# A helical minibinder against a GreA/GreB C-terminal domain

The target is a Flavobacteriales protein containing the C-terminal domain of transcription elongation factor GreA/GreB.

Target sequence: MKNLKPIILLSEYQELRDLIKRNPNESKQLSEELDRAIVIKEEELNKKIIRVGSEVEFEVVKTKTKMKIQLVLPEESNLKAQKVSIFAPLGTALIGFSENDEVEWDMPGGKMLLKILKVSNEHLEI

Starting binder, 64 residues: SPLEEYKRLFFEPYEEYMRVKRKAEREGMTEERRKRLEELREILEELMRKIEEAEEEEEEEEQQ

This is the structural model for those sequences.
């Protein structure tokens, strides 16, 4: 069920749209997510919303497999360090969702559900 | 640890799998793409099994 909408801070939405314009071939999936996003002001921001820079722990619901990543800008991608670009399919699936949300994740065997277990944003200024 | 290494190893083949899959959807399936997707699927399934087994063993050892 893909009716849950990502929640994005207005200033960050604008920055992401600028990034998409500079990288049109790599950002189609992210652009589609932003088209359906709910854009909020800073006073509405929840500390558990996944944003660029967030550290995210999630589990594959079917198997209970737990994974941890940091969501980063494309130029900061380092898959060996589990820093996943917002342009990557996993990064795009997570951005704008919150602790306890379930989101769809594309796997070779079909779509899987991820449950977001923990979002750490304490290292972010806002 | 072997568990954390398997988790680190998962992401590169996963991102390649999704990139090739989306390219095939956009441009059409080729024999080269089909073979690569099959190879990556097998790698990913094996990694997921190893991760699941290692997590189950750690959870059993950590329970009380």
């Amino acid at each position: 069920m893909k009716n849950l909408k990502p929640i994005i801070l207005l200033s960050e939405y604008q920055e992401l749209r600028d990034l998409i314009k500079r990288n049109p071939n790599e950002s189609k999936q992210l652009s589609e997510e932003l088209d359906r996003a709910i854009v909020i002001k800073e006073e509405e921001l929840n500390k558990k919303i996944i944003r660029v820079g967030s550290e995210v722990e999630f589990e594959v619901v079917k198997t209970k497999t737990k994974m941890k990543i940091q969501l980063v800008l494309p130029e900061e991608s380092n898959l060996k360090a589990q820093k996943v670009s917002i342009f990557a399919p996993l990064g795009t699936a997570l951005i704008g969702f919150s602790e306890n949300d379930e989101v769809e994740w594309d796997m070779p065997g079909g779509k899987m559900l991820l449950k977001i277990l923990k979002v750490s944003n304490e290292h972010l200024e806002i | 640890s072997p568990l954390e290494e398997y988790k680190r190893l998962f992401f590169e083949p996963y991102e390649e799998y999704m990139r090739v899959k989306r390219k095939a959807e956009r441009e059409g399936m080729t024999e080269e793409r089909r073979k690569r997707l099959e190879e990556l699927r097998e790698i990913l399934e094996e990694l997921m099994r190893k991760i699941e087994e290692a997590e189950e063993e750690e959870e059993e050892e950590e329970q009380q």

All structures and changes in binding described here come from calculation, and no experiment has confirmed them.

The binder has two helices, and the first makes most of the starting contacts. Its Phe10 rests against target Met67, Trp105 and Met107, and its Phe11 against Met67, Ile69, Leu79, Gln82 and Leu90. Farther along, binder Tyr14, Tyr17 and Met18 cover target Pro89 and the stretch from Trp105 to Pro108, while Arg22 reaches target Gln29. The second helix lies over target Pro108, Thr63 and Thr65.

## The Trp105–Pro108 stretch and the Thr65 strand

The first variant combines Y17W in helix 1 with E55Q in helix 2, and it comes out ahead in the prediction. Where Tyr17 touched only target Pro108, the broader tryptophan ring also covers Asp106 and Met107. Gln55 still lies against target Thr65 and adds hydrogen bonds to the backbone of Lys64 and Lys66, helped perhaps by an amide that can donate as well as accept. Either substitution could account for the gain, and both enter the working design.

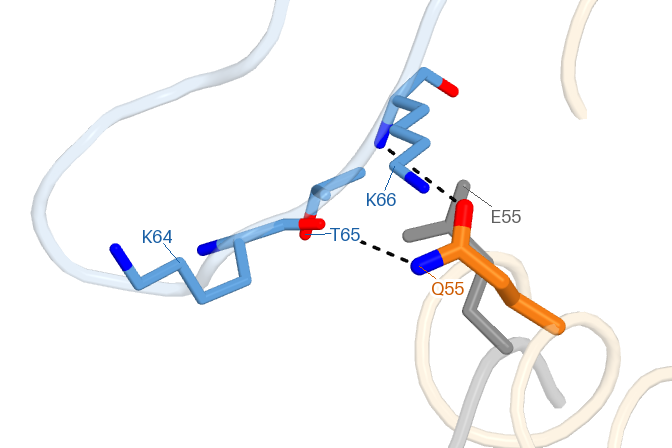
E55Q beside target Lys64, Thr65 and Lys66, with the old side chain in gray, the new one in orange and target residues in blue. Here and below, any dashes link polar atoms that lie close in one sampled model; the discussion ignores those that don't recur across predictions.

Y14A, in helix 1, is favored by the calculation. Tyr14 lay against target Trp105, Asp106 and Met107, hydrogen bonding to Trp105 and the Asp106 backbone. Alanine gives up those bonds but still touches Trp105 and Met107. Meanwhile binder Phe11 reaches Trp105, and Gln55 trades the Lys64 backbone for that of Thr63. A small nonpolar group may let the helix settle more comfortably. Ala14 is carried forward.

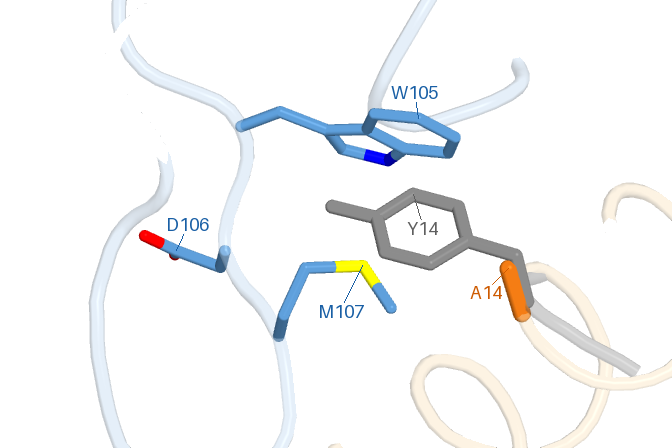
Y14A with target Trp105, Asp106 and Met107.

## Along the first helix

With R22F, the design falls behind in the prediction. Arginine both touched target Gln29 and hydrogen bonded to it, whereas phenylalanine only touches it. In this setting the ring seems to offer nothing in exchange for the lost bond, so Arg22 stays.

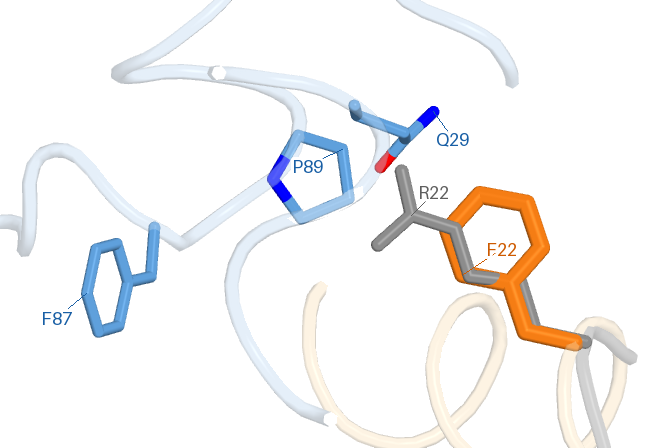
R22F with target Gln29, Phe87 and Pro89.

The calculation strongly disfavors the pair F11D and E15D, and it finds no reliable binding arrangement. In the working design, Phe11 sits among the largely nonpolar target residues around Ile69 and Leu90, while Glu15 leans on Leu79 and Ala88. Burying a charged aspartate in place of the ring is a plausible cause, although the two substitutions cannot be separated.

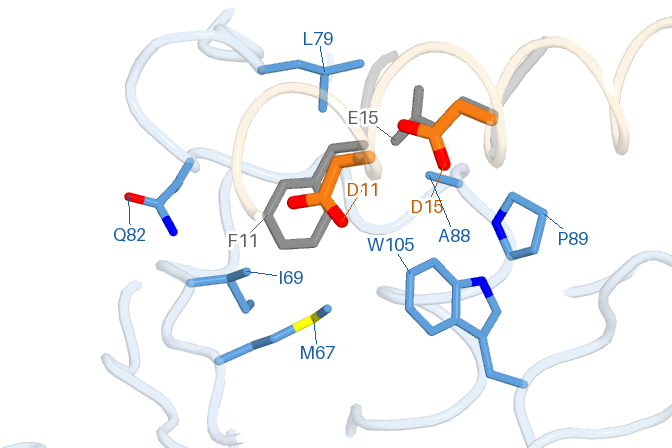
F11D and E15D laid onto the earlier design's pose, with target Met67, Ile69, Leu79, Gln82, Ala88, Pro89 and Trp105.

R22Y together with I51V, in helix 2, comes out behind in the prediction. Tyrosine preserves both the contact and the hydrogen bond with target Gln29, and valine still touches Thr65 as isoleucine did. The contacts leave the loss unexplained, and neither substitution is kept.

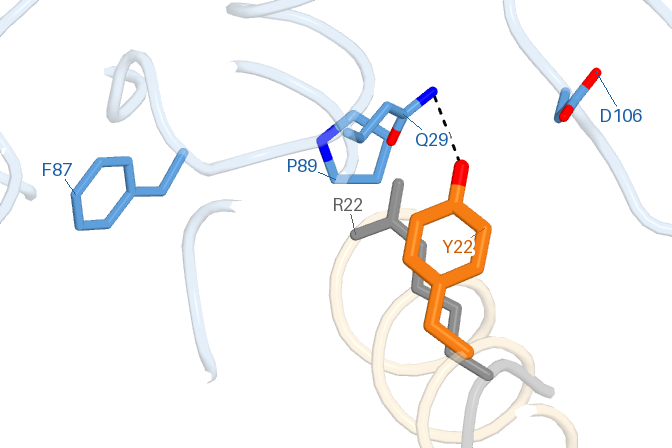
R22Y with target Gln29, Phe87, Pro89 and Asp106.

A variant carrying W17F and R22Q is heavily disfavored by the calculation, which cannot place it on the target with confidence. Trp17 had spanned target Asp106 to Pro108, and Arg22 had bonded to Gln29. A smaller ring and a shorter polar side chain may both fall short of their partners, but their shares of the loss are unknown.

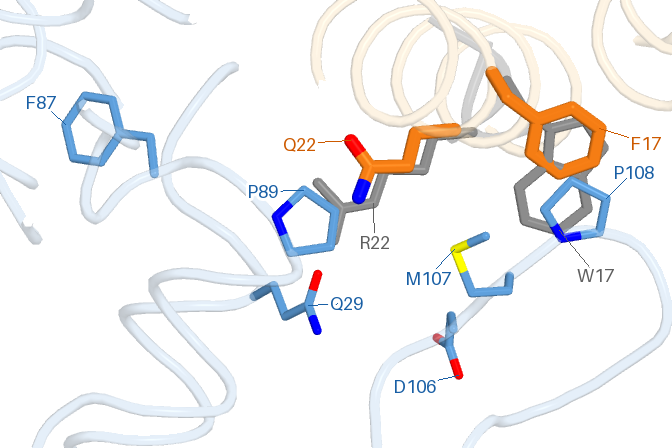
W17F and R22Q with target Gln29, Phe87, Pro89, Asp106, Met107 and Pro108.

M18G comes out far ahead in the prediction. Methionine pressed against target Pro89 and Asp106, while glycine only grazes Pro89. Binder Arg22 now reaches Pro89 and bonds to the Phe87 backbone, and Gln55 gains a hydrogen bond to Thr65, though Ala14 loses Met107. Glycine usually costs helix stability, so the gain suggests that a side chain here was obstructing a better fit. Gly18 joins the working design.

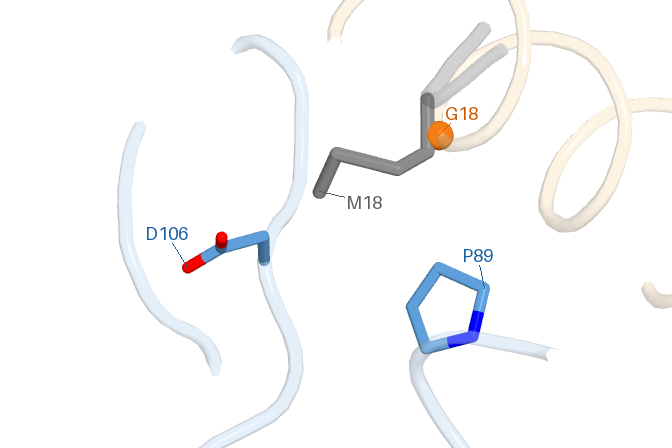
M18G with target Pro89 and Asp106.

## The second helix

The calculation disfavors E42P. Neither glutamate nor proline makes a lasting target contact at this position. New contacts appear elsewhere, from binder Arg26 to target Lys28 and Glu32 and from binder Arg41 to the Pro108 backbone, so the interface does not explain the loss. Proline lacks the backbone NH that a helix needs and may distort helix 2. Glu42 stays.

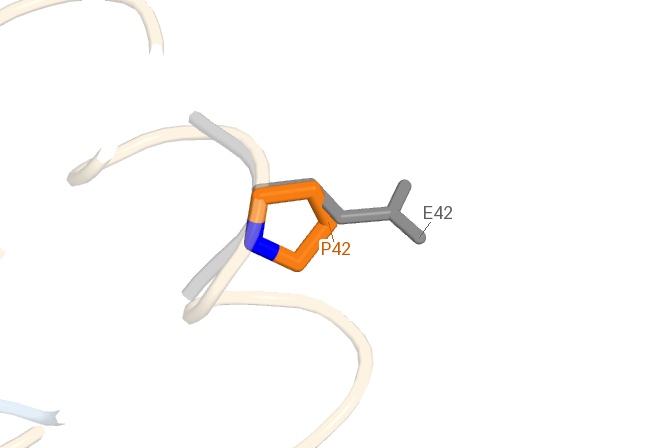
E42P, with no target residue close enough to be drawn.

I51L lands far behind in the prediction. Isoleucine rested on target Thr65, whereas leucine merely brushes Thr65 and Met67. New contacts from binder Ala14 and Leu44 to target Met107 do not compensate. The two side chains are the same size, so where they branch probably matters, and Ile51 is retained.

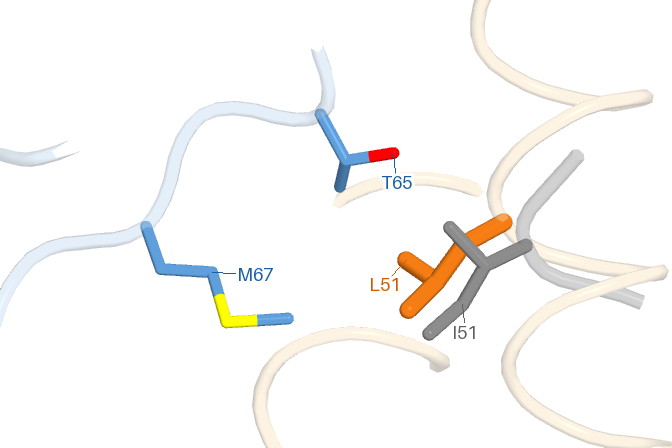
I51L with target Thr65 and Met67.

Q55N is strongly disfavored by the calculation. Glutamine hydrogen bonded to target Thr65 and the Thr63 backbone, but asparagine holds no stable contact. It offers the same amide on a chain one carbon shorter, which points to reach as the limitation. The working design keeps Gln55.

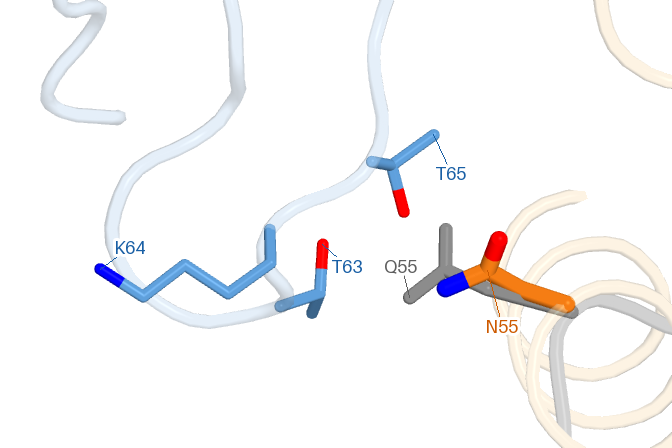
Q55N with target Thr63, Lys64 and Thr65.

## The Gln29 helix and neighboring surfaces

R22F, now made alongside Gly18, comes out ahead in the prediction. Arginine's hydrogen bonds to target Gln29 and the Phe87 backbone disappear, as does its contact with Pro89. The ring instead lies along target Lys28, Gln29 and Glu32, whose side-chain carbons can offer a nonpolar surface. Binder Arg19 takes over at Pro89, and Arg26 forms a salt bridge with Glu32.

This substitution was disfavored when position 18 was methionine, so removing that side chain probably lets the ring sit differently. Phe22 is carried forward.

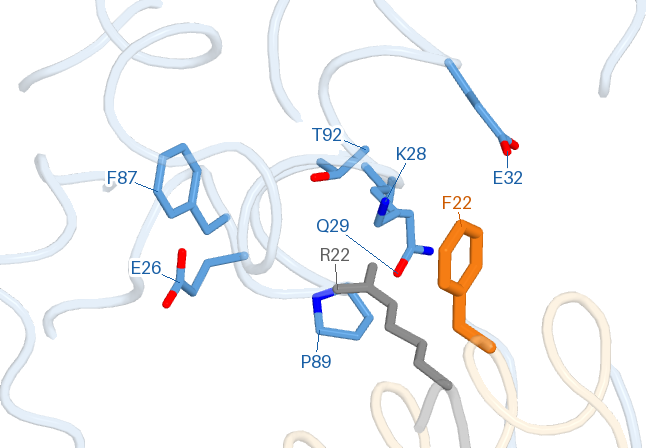
R22F with target Glu26, Lys28, Gln29, Glu32, Phe87, Pro89 and Thr92.

The calculation puts A14S far behind. Alanine's methyl group rested on target Trp105, while serine makes only glancing contact with Trp105 and Met107. A hydroxyl may be poorly accommodated against these nonpolar groups, and serine also supports a helix less well. Ala14 stays.

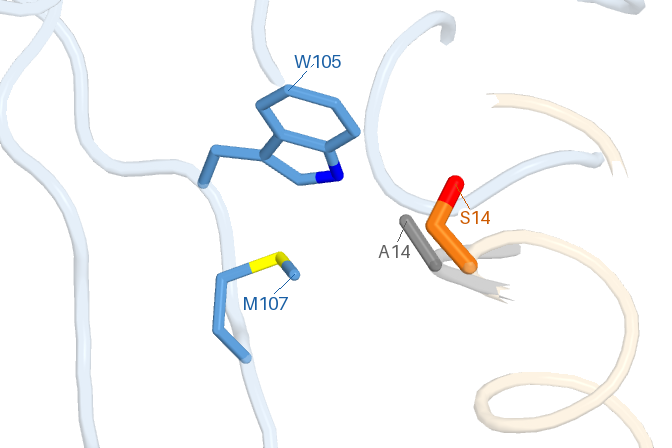
A14S with target Trp105 and Met107.

E52M, in helix 2, comes out about level in the prediction. Methionine touches target Thr63 just as glutamate did, suggesting that the charge matters little to this contact. The working design retains Glu52.

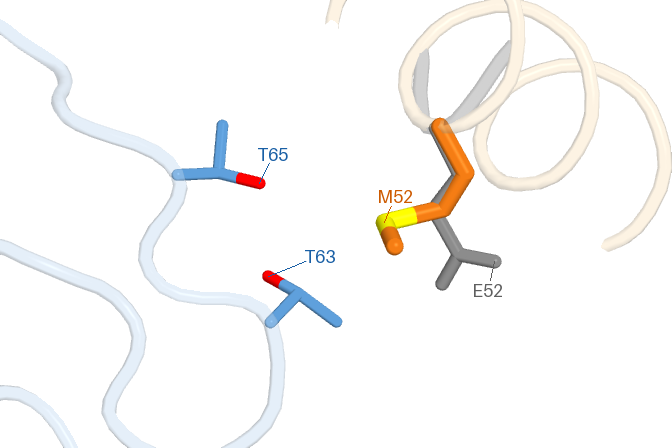
E52M with target Thr63 and Thr65.

## The nonpolar patch and the Pro89 region

F11H is disfavored by the calculation. Phenylalanine contacted target Met67, Ile69, Leu79, Gln82, Leu90 and Trp105, and histidine keeps only Leu79. The smaller, more polar ring appears to suit this greasy patch poorly, in line with the earlier variant containing Asp11. Phe11 is retained.

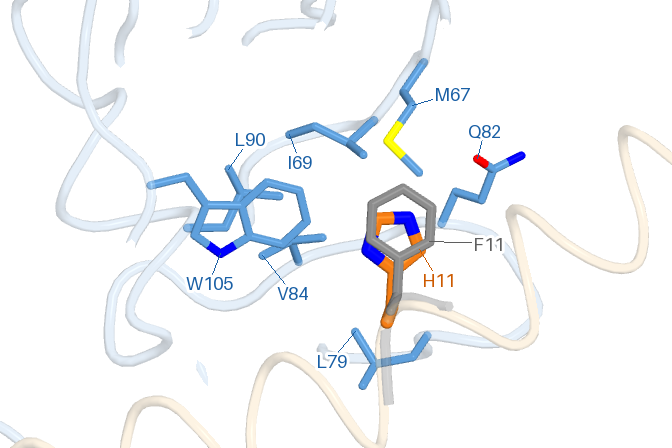
F11H with target Met67, Ile69, Leu79, Gln82, Val84, Leu90 and Trp105.

G18L falls well behind in the prediction, by a large margin. Where glycine scarcely met target Pro89, leucine presses on Pro89 and Asp106, as methionine once did. Its neighbors lose ground: binder Trp17 lets go of Asp106, Arg19 of Pro89 and Phe22 of Lys28. Bulk here seems to prop the helix away from the target, so Gly18 stays.

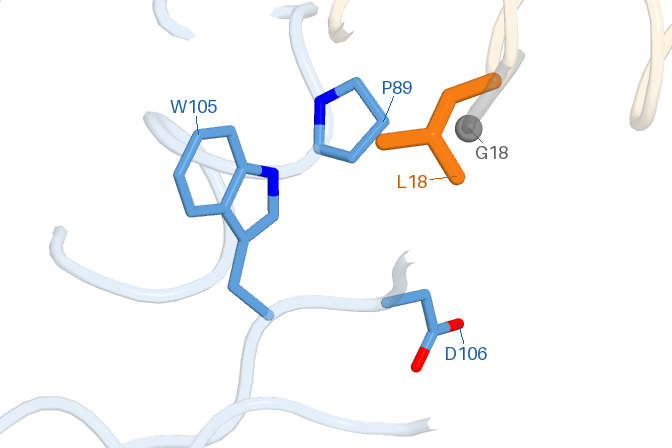
G18L with target Pro89, Trp105 and Asp106.

Pairing E15R with Q55S gives a variant that the calculation strongly disfavors. Arg15 touches target Leu79 and Ala88 just as glutamate did, while Ser55 loses glutamine's hold on Thr63 and Thr65. The result resembles Q55N and fits a need for length at position 55, though the charge reversal at 15 may also contribute. Neither substitution is adopted.

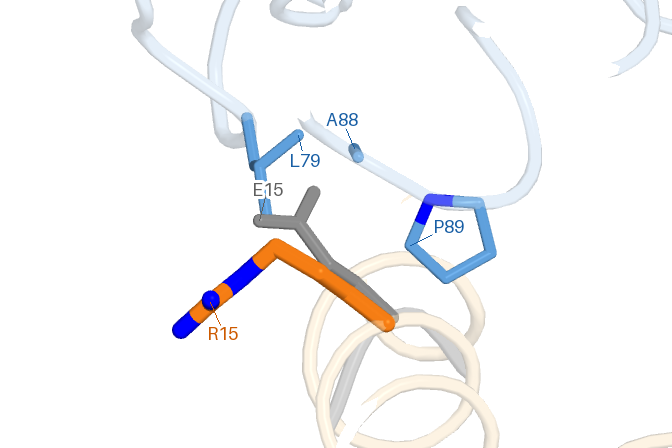
E15R with target Leu79, Ala88 and Pro89.

## What the target asks of a binder

The best design carries Y14A, Y17W, M18G, R22F and E55Q. It comes out far ahead of the start in the prediction, with a confidently modelled interface.

Final sequence: SPLEEYKRLFFEPAEEWGRVKFKAEREGMTEERRKRLEELREILEELMRKIEEAQEEEEEEEQQ

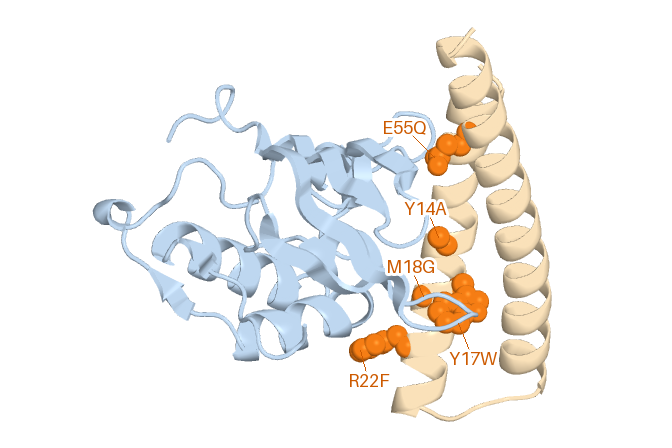
The whole final complex, with the target in pale blue, the binder in pale orange and side chains that differ from the start as orange spheres.

The predictions favor a large nonpolar ring at binder position 11, set into the target patch around Met67, Ile69, Leu79 and Leu90, with Phe10 beside it on Trp105 and Met107. They favor alanine at 14 against Trp105 and glycine at 18 opposite Pro89. With that space cleared, phenylalanine at 22 suits the target's Lys28–Glu32 helix, supported by a salt bridge from binder Arg26. Trp17 covers target Asp106 to Pro108, although its benefit is never tested alone.

On the second helix, the calculation prefers isoleucine at 51 and an amide with glutamine's reach at 55 for target Thr63 and Thr65, while position 52 accepts glutamate or methionine. It argues against polar residues at 11, serine or tyrosine at 14, bulk at 18, proline at 42, leucine at 51 and short side chains at 55.